Antibody Fv variants against a protein kinase domain-containing protein

The target is a protein kinase domain-containing protein from Euteleostomi: LFQLVILVFTMELFKQQDVEDFYEVGEELGSGQFAIVKQCRERSSGLDYAAKFIKKRQSLASSRGVRREDIEREVTILQQVQHPNIVTLHDVYENRTDVVLILEL

The starting Fv, numbered sequentially along each chain, is: VH: QVQLQESGPGLVAPSQSLSITCTVSGFSLTSYVINWVRQPPGKGLEWLGMIWHSGRIAYNSALKSRLSISKDNSKSQVFLKMNSLHTDDTARYYCARMETASLPYWGQGTTVTVSS VL: DIVLTQSPASLSASVGETVTITCRASGNIGNYLAWYQQKQGKSPQLLVYYASNLADGVPSRFSGSGSGTQYSLKINSLQPDDFGSYYCQHVSPRALTFGGGTKLEIK

The two are predicted to dock like this:
């Protein structure tokens, strides 16, 4: 039961859809070792956000990419914090290689 | 071809609830944000809330405790409910489709009078 | 929350005059500002979006300008059909806000 509740919560966080179907992705705003941040515009509203593309770790033996449980922890923390000085998470997308966080600017 | 049409009760007693339906045509609710806006007689426009294509909702913070917005994508309908009505809630109620961070398409509005 | 302050609240002008209506935001709104015209008994109609883009079908005598916290709607060579109320609007991911309105009346 406890593990089922955690799994349901995690699956509800990440949309298994192509982020570019819903956002026009634009210029790179910054990058790090396993993440690139780009400007984007939500097609349904015309509002702008930041899209953070986090590269997923593809195997336990790989040192490339971020472990899924670390990405999930970041998302969970961002969803629980609502503060003017802390970035607000708007949405989360996932494909085979990336998790994409949509962040308010 | 884009159309929005509001349908509401007309006259409602204080302390009761208001339910208004926005029926849309010419587009899918899965692609656009819908806003609710009201205008008391002789007064300005007041935003009530908005619902995203995804079902995410934002409310006017001053009214949030009394408001509920929902939708049925398959019926092309968006719903506004407001509880605990006051006479100050007398207004014309509009739904409007967002685009370009603005509201280019409005319904004609429906008047709701709150009176005993 | 952002507060939009319009001025003037009302304005009398003659056909052919040029008028300017202002909208001041309580904080930087990043050009997410729109302008609407509303005639008596009708729904609002979009005039300007993203601060300066003219909506389809809006006459070129209307123009929007501004940035940061200060925005203006200018109407050149007023026509009889231009009299009515005007509203500015801002939107963020959490809220949409209207200014208090400006009533433009024939002198």
């Amino acid at each position: 039961l406890f593990q089922l509740v955690i799994l349901v919560f995690t699956m509800e966080l990440f949309k298994q859809q192509d982020v570019e179907d819903f956002y026009e992705v634009g210029e790179e705003l910054g990058s790090g070792q396993f993440a690139i941040v780009k400007q984007c515009r939500e097609r349904s509203s015309g509002l702008d956000y930041a899209a953070k593309f986090i590269k997923k770790r593809q195997s336990l033996a790989s040192s490339r990419g971020v472990r899924r449980e670390d990405i999930e922890r970041e998302v969970t923390i961002l969803q629980q914090v609502q503060h003017p000085n802390i970035v607000t998470l708007h949405d989360v997308y996932e494909n085979r290689t990336d998790v994409v966080l949509i962040l308010e600017l | 071809q884009v159309q929005l049409q509001e349908s509401g009760p007309g006259l409602v007693a204080p302390s009761q609830s208001l339910s208004i339906t926005c029926t849309v045509s010419g587009f899918s609710l899965t692609s656009y944000v819908i806003n609710w806006v009201r205008q008391p007689p002789g007064k300005g426009l007041e935003w009530l809330g908005m619902i995203w294509h995804s079902g995410r909702i934002a409310y006017n913070s001053a009214l949030k405790s009394r408001l509920s917005i929902s939708k049925d994508n398959s019926k092309s309908q968006v719903f506004l409910k407001m509880n605990s009505l006051h006479t100050d809630d007398t207004a014309r109620y509009y739904c409007a489709r967002m685009e370009t961070a603005s509201l280019p398409y409005w319904g004609q509005g429906t008047t709701v009078t709150v009176s005993s | 929350d952002i507060v939009l302050t319009q001025s003037p609240a009302s304005l009398s002008a003659s056909v052919g005059e040029t008028v300017t209506i202002t909208c001041r935001a309580s904080g930087n709104i990043g050009n997410y500002l729109a302008w609407y015209q509303q005639k008596q008994g009708k729904s609002p109609q979009l005039l300007v979006y993203y601060a300066s883009n003219l909506a389809d079908g809006v006459p070129s005598r209307f123009s929007g300008s501004g940035s940061g916290t200060q925005y203006s709607l200018k109407i050149n060579s007023l026509q009889p059909d231009d009299f009515g109320s005007y509203y500015c609007q801002h939107v963020s991911p959490r809220a949409l806000t209207f200014g208090g309105g400006t009533k433009l009346e024939i002198k």

All structures, and the direction of every change in binding, come from computation and have not been checked by experiment.

Heavy-chain T100R, in CDR-H3, is predicted to boost binding. T100 only grazes target S45 and G46, whereas R100 forms a backbone-to-backbone hydrogen bond with S45. Since that bond uses no side-chain atoms, arginine may help indirectly, by settling the loop against the target. This variant becomes the reference.

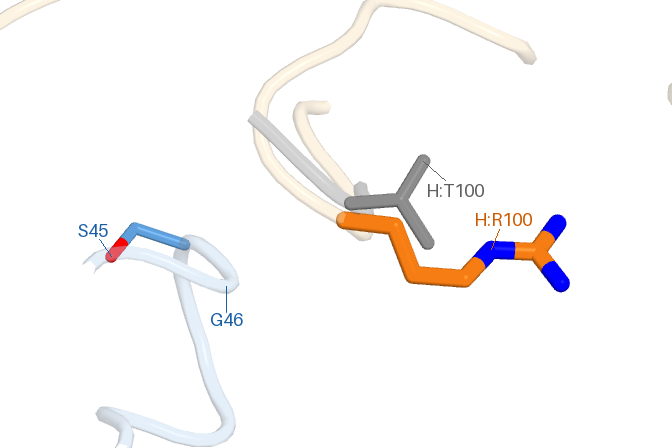
Heavy-chain T100R beside target S45 and G46, with the old side chain in gray, the new one in orange and target residues in blue. In every panel, a dashed line is a polar contact in that particular model; the text goes by what most predictions agree on, which may be fewer bonds.

With heavy-chain H53Y, in CDR-H2, predicted binding is essentially unchanged. Both rings rest against target F22 and S44, but histidine hydrogen-bonds to S44, while tyrosine bonds to E42, which histidine only leans on. Heavy-chain R56 also loses its salt bridge to target E104. The gains and losses seem to cancel, and the reference keeps H53.

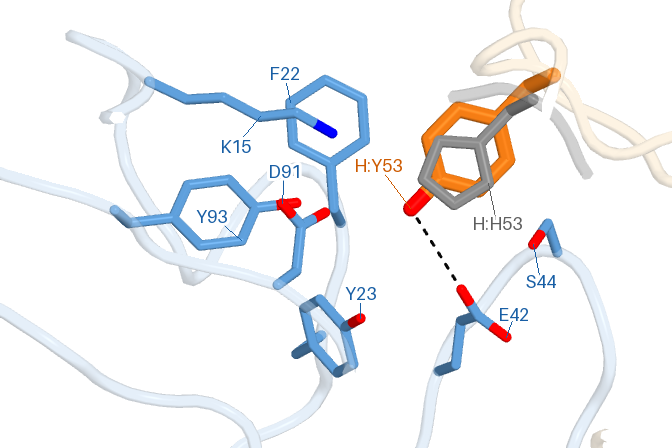
Heavy-chain H53Y with nearby target residues, including F22, E42 and S44.

Heavy-chain S54T and light-chain Y32S are introduced together, and the modelled interface improves. In CDR-H2, T54 brushes target D91 as well as K15, which serine already grazed. In CDR-L1, Y32 lay against target L47 and D48 and hydrogen-bonded to the side chain and backbone of D48; S32 makes no lasting contact. Light-chain V91 now packs against L47, while heavy-chain R56 loses its salt bridge to E104. Removing the ring may let L47 sit differently, but the contacts do not clearly explain the gain. Both substitutions enter the reference.

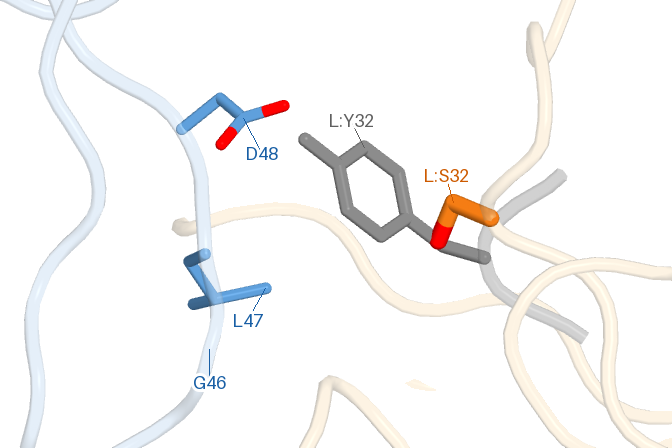
Light-chain Y32S beside target G46, L47 and D48.

Combining heavy-chain A101Y with light-chain P93N is predicted to diminish binding sharply. In the reference, A101 in CDR-H3 hydrogen-bonds backbone to backbone with target S45, and P93 in CDR-L3 sits against target Y49 and E104. The variant cannot be placed reliably on the target, so its contacts are unknown. Tyrosine may be too large where the backbones meet, or losing proline may loosen CDR-L3. Neither is kept.

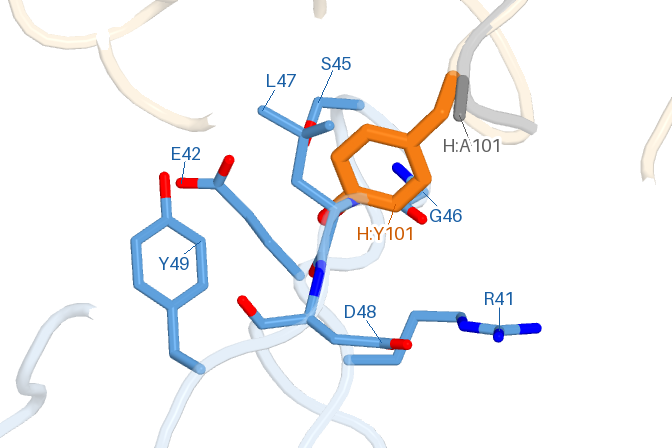
Heavy-chain A101Y, overlaid on the reference pose, among target residues including S45, G46 and L47.

Light-chain S52D, in CDR-L2, leaves predicted binding about the same. Neither serine nor aspartate makes steady contact with the target, so the added charge probably faces solvent. The reference stays as it is.

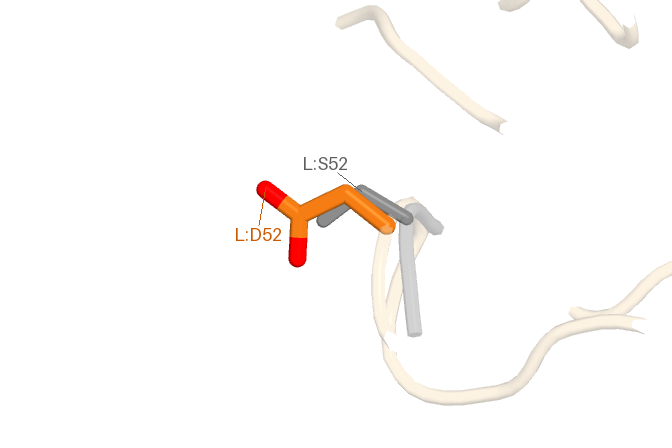
Light-chain S52D, with no target residue close enough to be drawn.

When heavy-chain S31R and R56E are joined by light-chain Y50F, the modelled interaction gets much weaker. Position 31, in CDR-H1, only skims target S44 with either side chain. In CDR-H2, R56 lay against target H90 and hydrogen-bonded to its side chain and to the backbone of L89 and H90; E56 retains only the bond to the H90 side chain. Glutamate cannot donate hydrogen bonds to backbone carbonyls as arginine can. In CDR-L2, F50 still stacks against target R41 but, lacking the hydroxyl, loses the bonds to R41 and the G46 backbone. Either set of losses could matter, and all three substitutions are dropped.

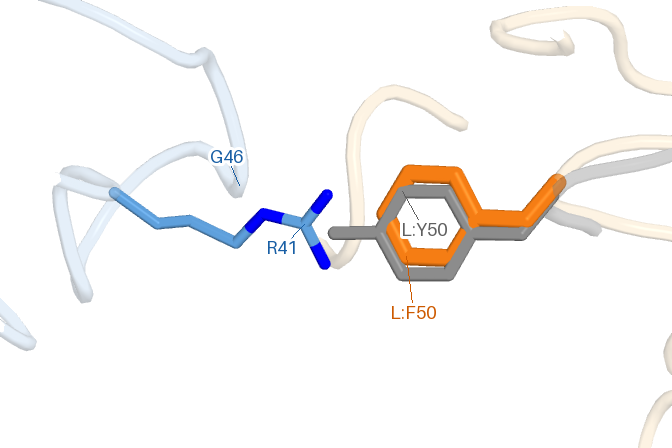
Light-chain Y50F beside target R41 and G46.

A variant carrying heavy-chain V33E with light-chain S52D and V91S is predicted to bind better. V33, in CDR-H1, simply rested on target S44 and S45. E33 keeps the S45 contact and adds hydrogen bonds to S44 and the S45 backbone. A carboxylate suits this loop's hydroxyl and amide donors, although it comes close to the like charge of target E42. D52 again makes no steady contact. In CDR-L3, S91 largely gives up valine's hold on target L47, which heavy-chain W52 and M98 now pack against, while heavy-chain H53 stops packing on S44. The new bonds and the repacking around L47 are both plausible contributors. All three substitutions pass into the reference.

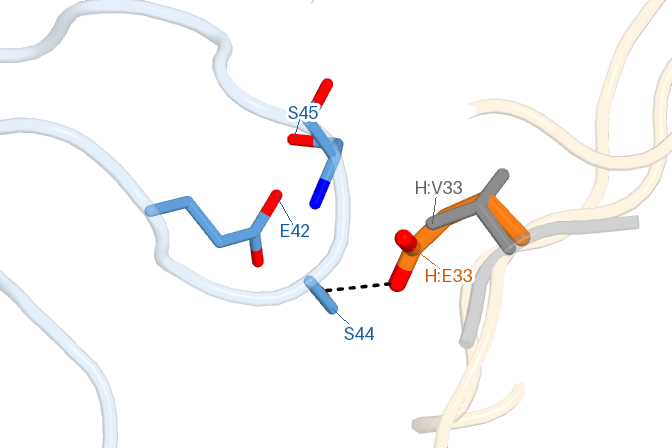
Heavy-chain V33E beside target E42, S44 and S45.

With heavy-chain E33F and R100T plus light-chain S91E, the modelled interface deteriorates severely. No dependable pose emerges, so the new contacts cannot be read. Phenylalanine cannot make the side-chain hydrogen bonds of E33, R100T reverses an earlier gain, and E91 puts a charge where serine grazed the hydrophobic target L47. Any of these could be responsible, and the reference is retained.

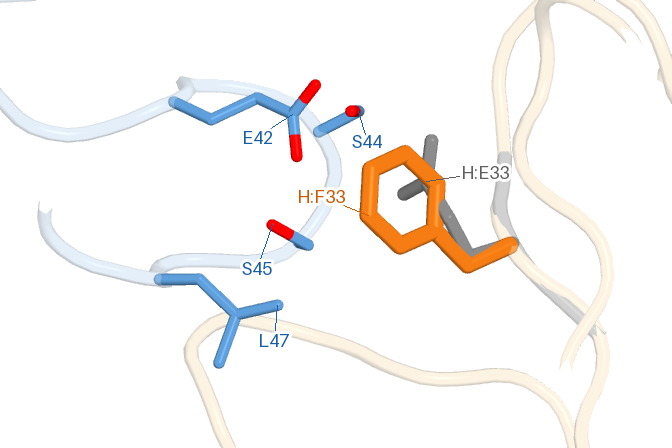
Heavy-chain E33F, overlaid on the reference pose, near target E42, S44, S45 and L47.

Light-chain Y50Q on its own reduces predicted binding. Tyrosine lies against target R41 and hydrogen-bonds to the G46 backbone, whereas glutamine only just reaches R41 and makes no such bond. The site appears to favor a flat ring beside the arginine, with a hydroxyl held at its tip. Y50 stays.

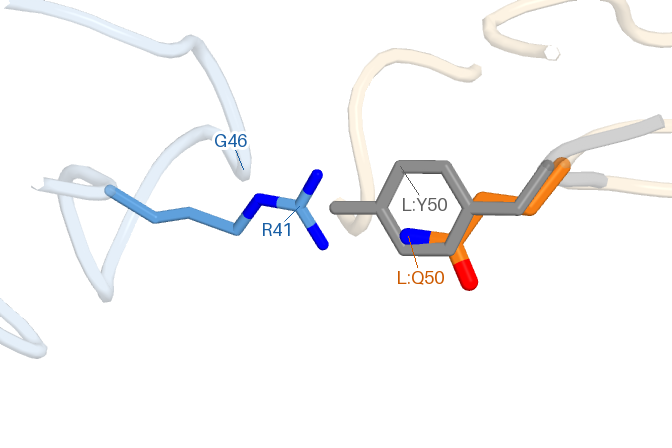
Light-chain Y50Q beside target R41 and G46.

Heavy-chain W52S, in CDR-H2, is predicted to bind far worse. Tryptophan hydrogen-bonds to target E42 and packs against L47 and H90, while serine holds none of them. Heavy-chain E33 also loses its bonds to S44 and S45 and no longer lies near E42. The indole, with its broad face and NH donor, therefore seems both to grip the target and to keep neighboring contacts in place. The reference keeps W52.

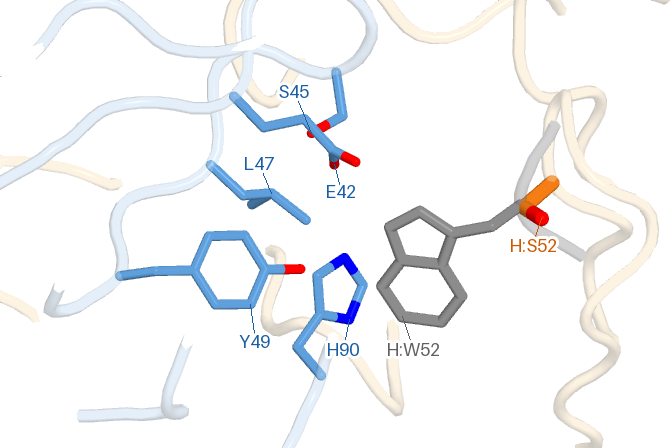
Heavy-chain W52S among target residues including E42, L47 and H90.

After heavy-chain R100H, the modelled interaction is about as strong as before. Histidine preserves the backbone hydrogen bond to target S45, consistent with this position working through its main chain rather than through anything unique to arginine. R100 remains in the reference.

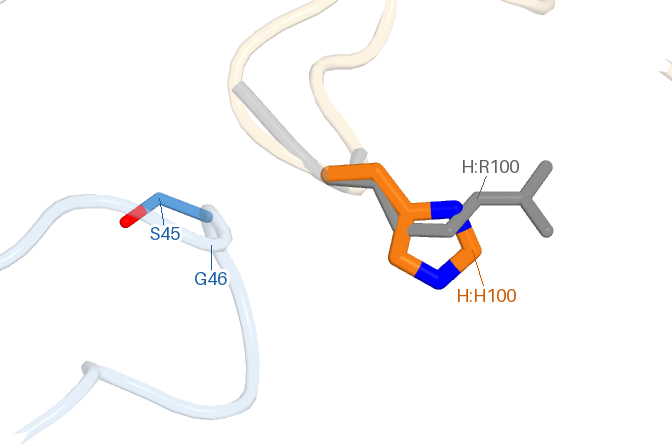
Heavy-chain R100H beside target S45 and G46.

Pairing heavy-chain E33T with light-chain Y50Q greatly reduces predicted binding. T33 stays against target S45 and hydrogen-bonds to the side chain and backbone of S44, but lacks glutamate's bond to the S45 backbone. Q50 again loses the G46 bond and most of the R41 contact. Heavy-chain H53 gains packing on target F22, E42 and S44, while heavy-chain W52 comes away from L47. The drop exceeds that for Y50Q alone, suggesting that threonine adds a cost despite its hydrogen bonds. Neither is adopted.

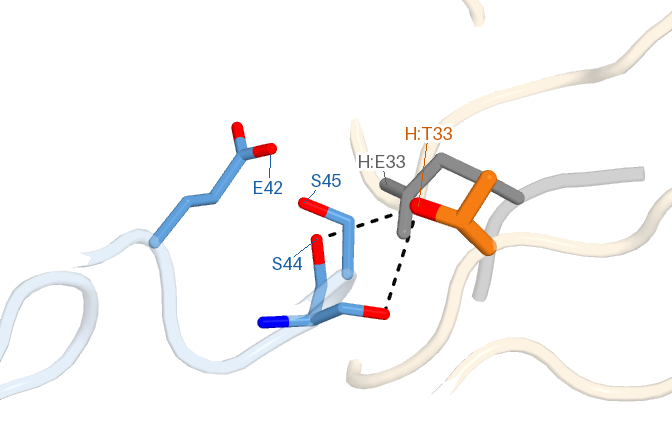
Heavy-chain E33T beside target E42, S44 and S45.

Heavy-chain R56I with light-chain S92A and P93A makes the modelled interaction weaker. I56 still packs against target H90 but cannot supply arginine's hydrogen bond to the L89 backbone. In CDR-L3, position 92 skims target L47 either way, and A93 keeps proline's contact with E104 but loses Y49. Light-chain R94 gains some packing on E104, apparently too little to compensate. The reference is unchanged.

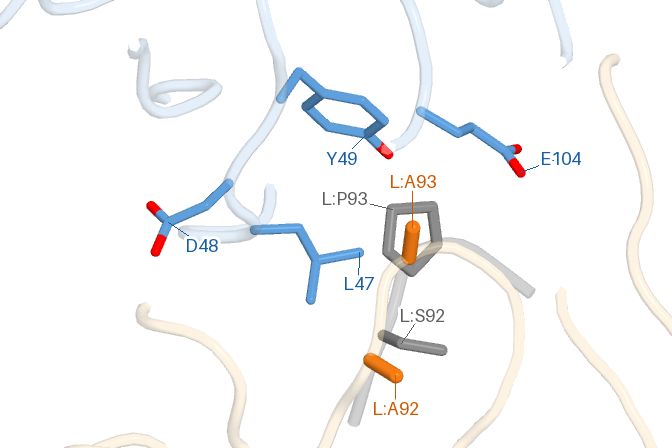
Light-chain P93A and S92A near target L47, D48, Y49 and E104.

For heavy-chain S31M and R56N together with light-chain R94T, the modelled interface deteriorates. M31, like serine, only grazes target S44. N56 hydrogen-bonds to the backbone of target H90 but gives up the L89 bond and the packing on H90. In CDR-L3, R94 made a salt bridge with target E104 and a hydrogen bond to T88, whereas the short, neutral T94 merely brushes E104. The loss of one or both arginines is the likely cause, and the variant is set aside.

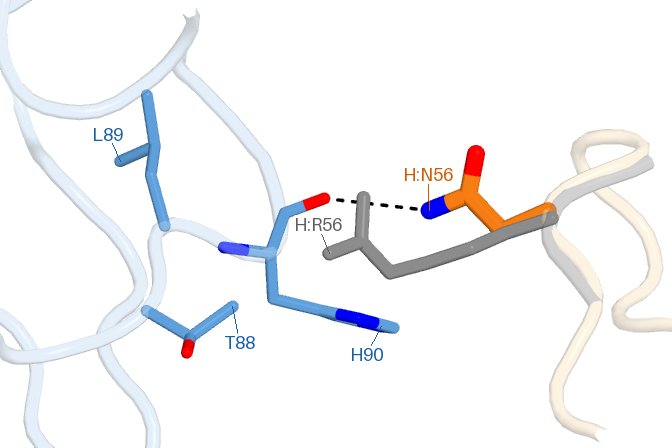
Heavy-chain R56N beside target T88, L89 and H90.

Heavy-chain E33V, E99Q and R100E are together predicted to diminish binding. V33 packs against target S44 and S45 and makes a backbone bond to S44, but glutamate's side-chain bonds are gone. In CDR-H3, E99 lightly touched S44 and S45 and Q99 brushes only S45, while E100 keeps the backbone bond to S45. Heavy-chain H53 regains packing on S44 and light-chain Y50 bonds to R41, but heavy-chain W52 again leaves L47. Losing E33 may be responsible, though the charge changes in CDR-H3 cannot be excluded. None is carried forward.

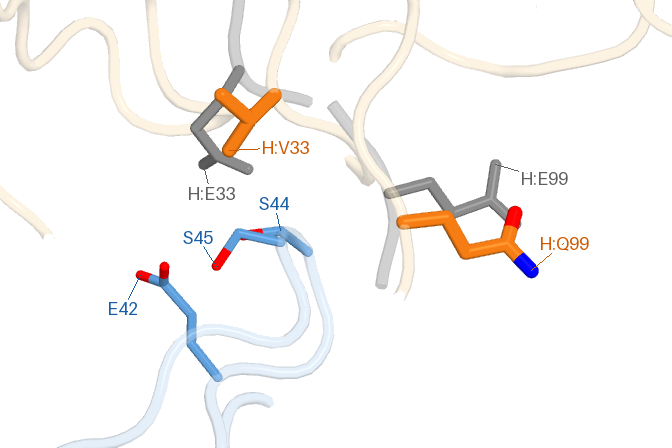
Heavy-chain E33V and E99Q beside target E42, S44 and S45.

The best design carries heavy-chain V33E, S54T and T100R with light-chain Y32S, S52D and V91S. Its interface is modelled with confidence, and it is predicted to bind far better than the starting Fv: VH: QVQLQESGPGLVAPSQSLSITCTVSGFSLTSYEINWVRQPPGKGLEWLGMIWHTGRIAYNSALKSRLSISKDNSKSQVFLKMNSLHTDDTARYYCARMERASLPYWGQGTTVTVSS VL: DIVLTQSPASLSASVGETVTITCRASGNIGNSLAWYQQKQGKSPQLLVYYADNLADGVPSRFSGSGSGTQYSLKINSLQPDDFGSYYCQHSSPRALTFGGGTKLEIK

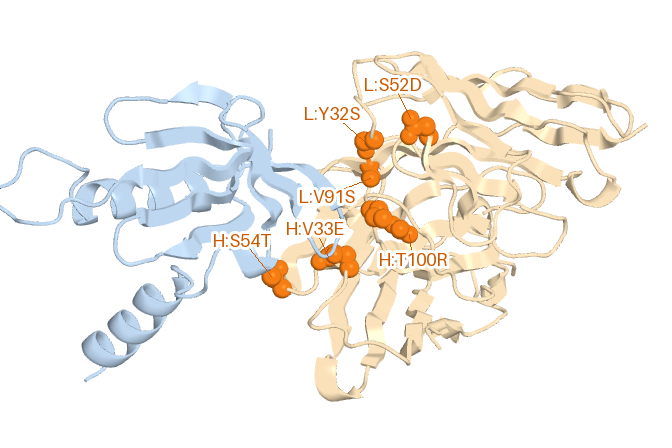
The whole final complex, with the target in pale blue, the binder in pale orange and side chains that differ from the start as orange spheres.

For this target, the predictions favor a binder that hydrogen-bonds to the S44–S45 loop and covers neighboring L47. Heavy-chain W52 has the clearest support, spanning target E42, L47 and H90, followed by light-chain Y50, whose ring and hydroxyl meet target R41 and G46. Heavy-chain position 100 does well with arginine or histidine, its backbone joining that of heavy-chain A101 in bonding to S45. Evidence from combined substitutions also favors glutamate at heavy-chain 33 for the serine loop, arginine at heavy-chain 56 for target L89 and H90, proline at light-chain 93 against target Y49, and arginine at light-chain 94 for target T88 and E104.

There is latitude at heavy-chain 53, which accepts histidine or tyrosine, and at light-chain 52, and small serines are compatible with light-chain 32 and 91. The predictions argue against replacing heavy-chain W52 or light-chain Y50 with smaller polar residues and, less directly, against removing those two arginines or placing bulky rings at heavy-chain 33 or 101.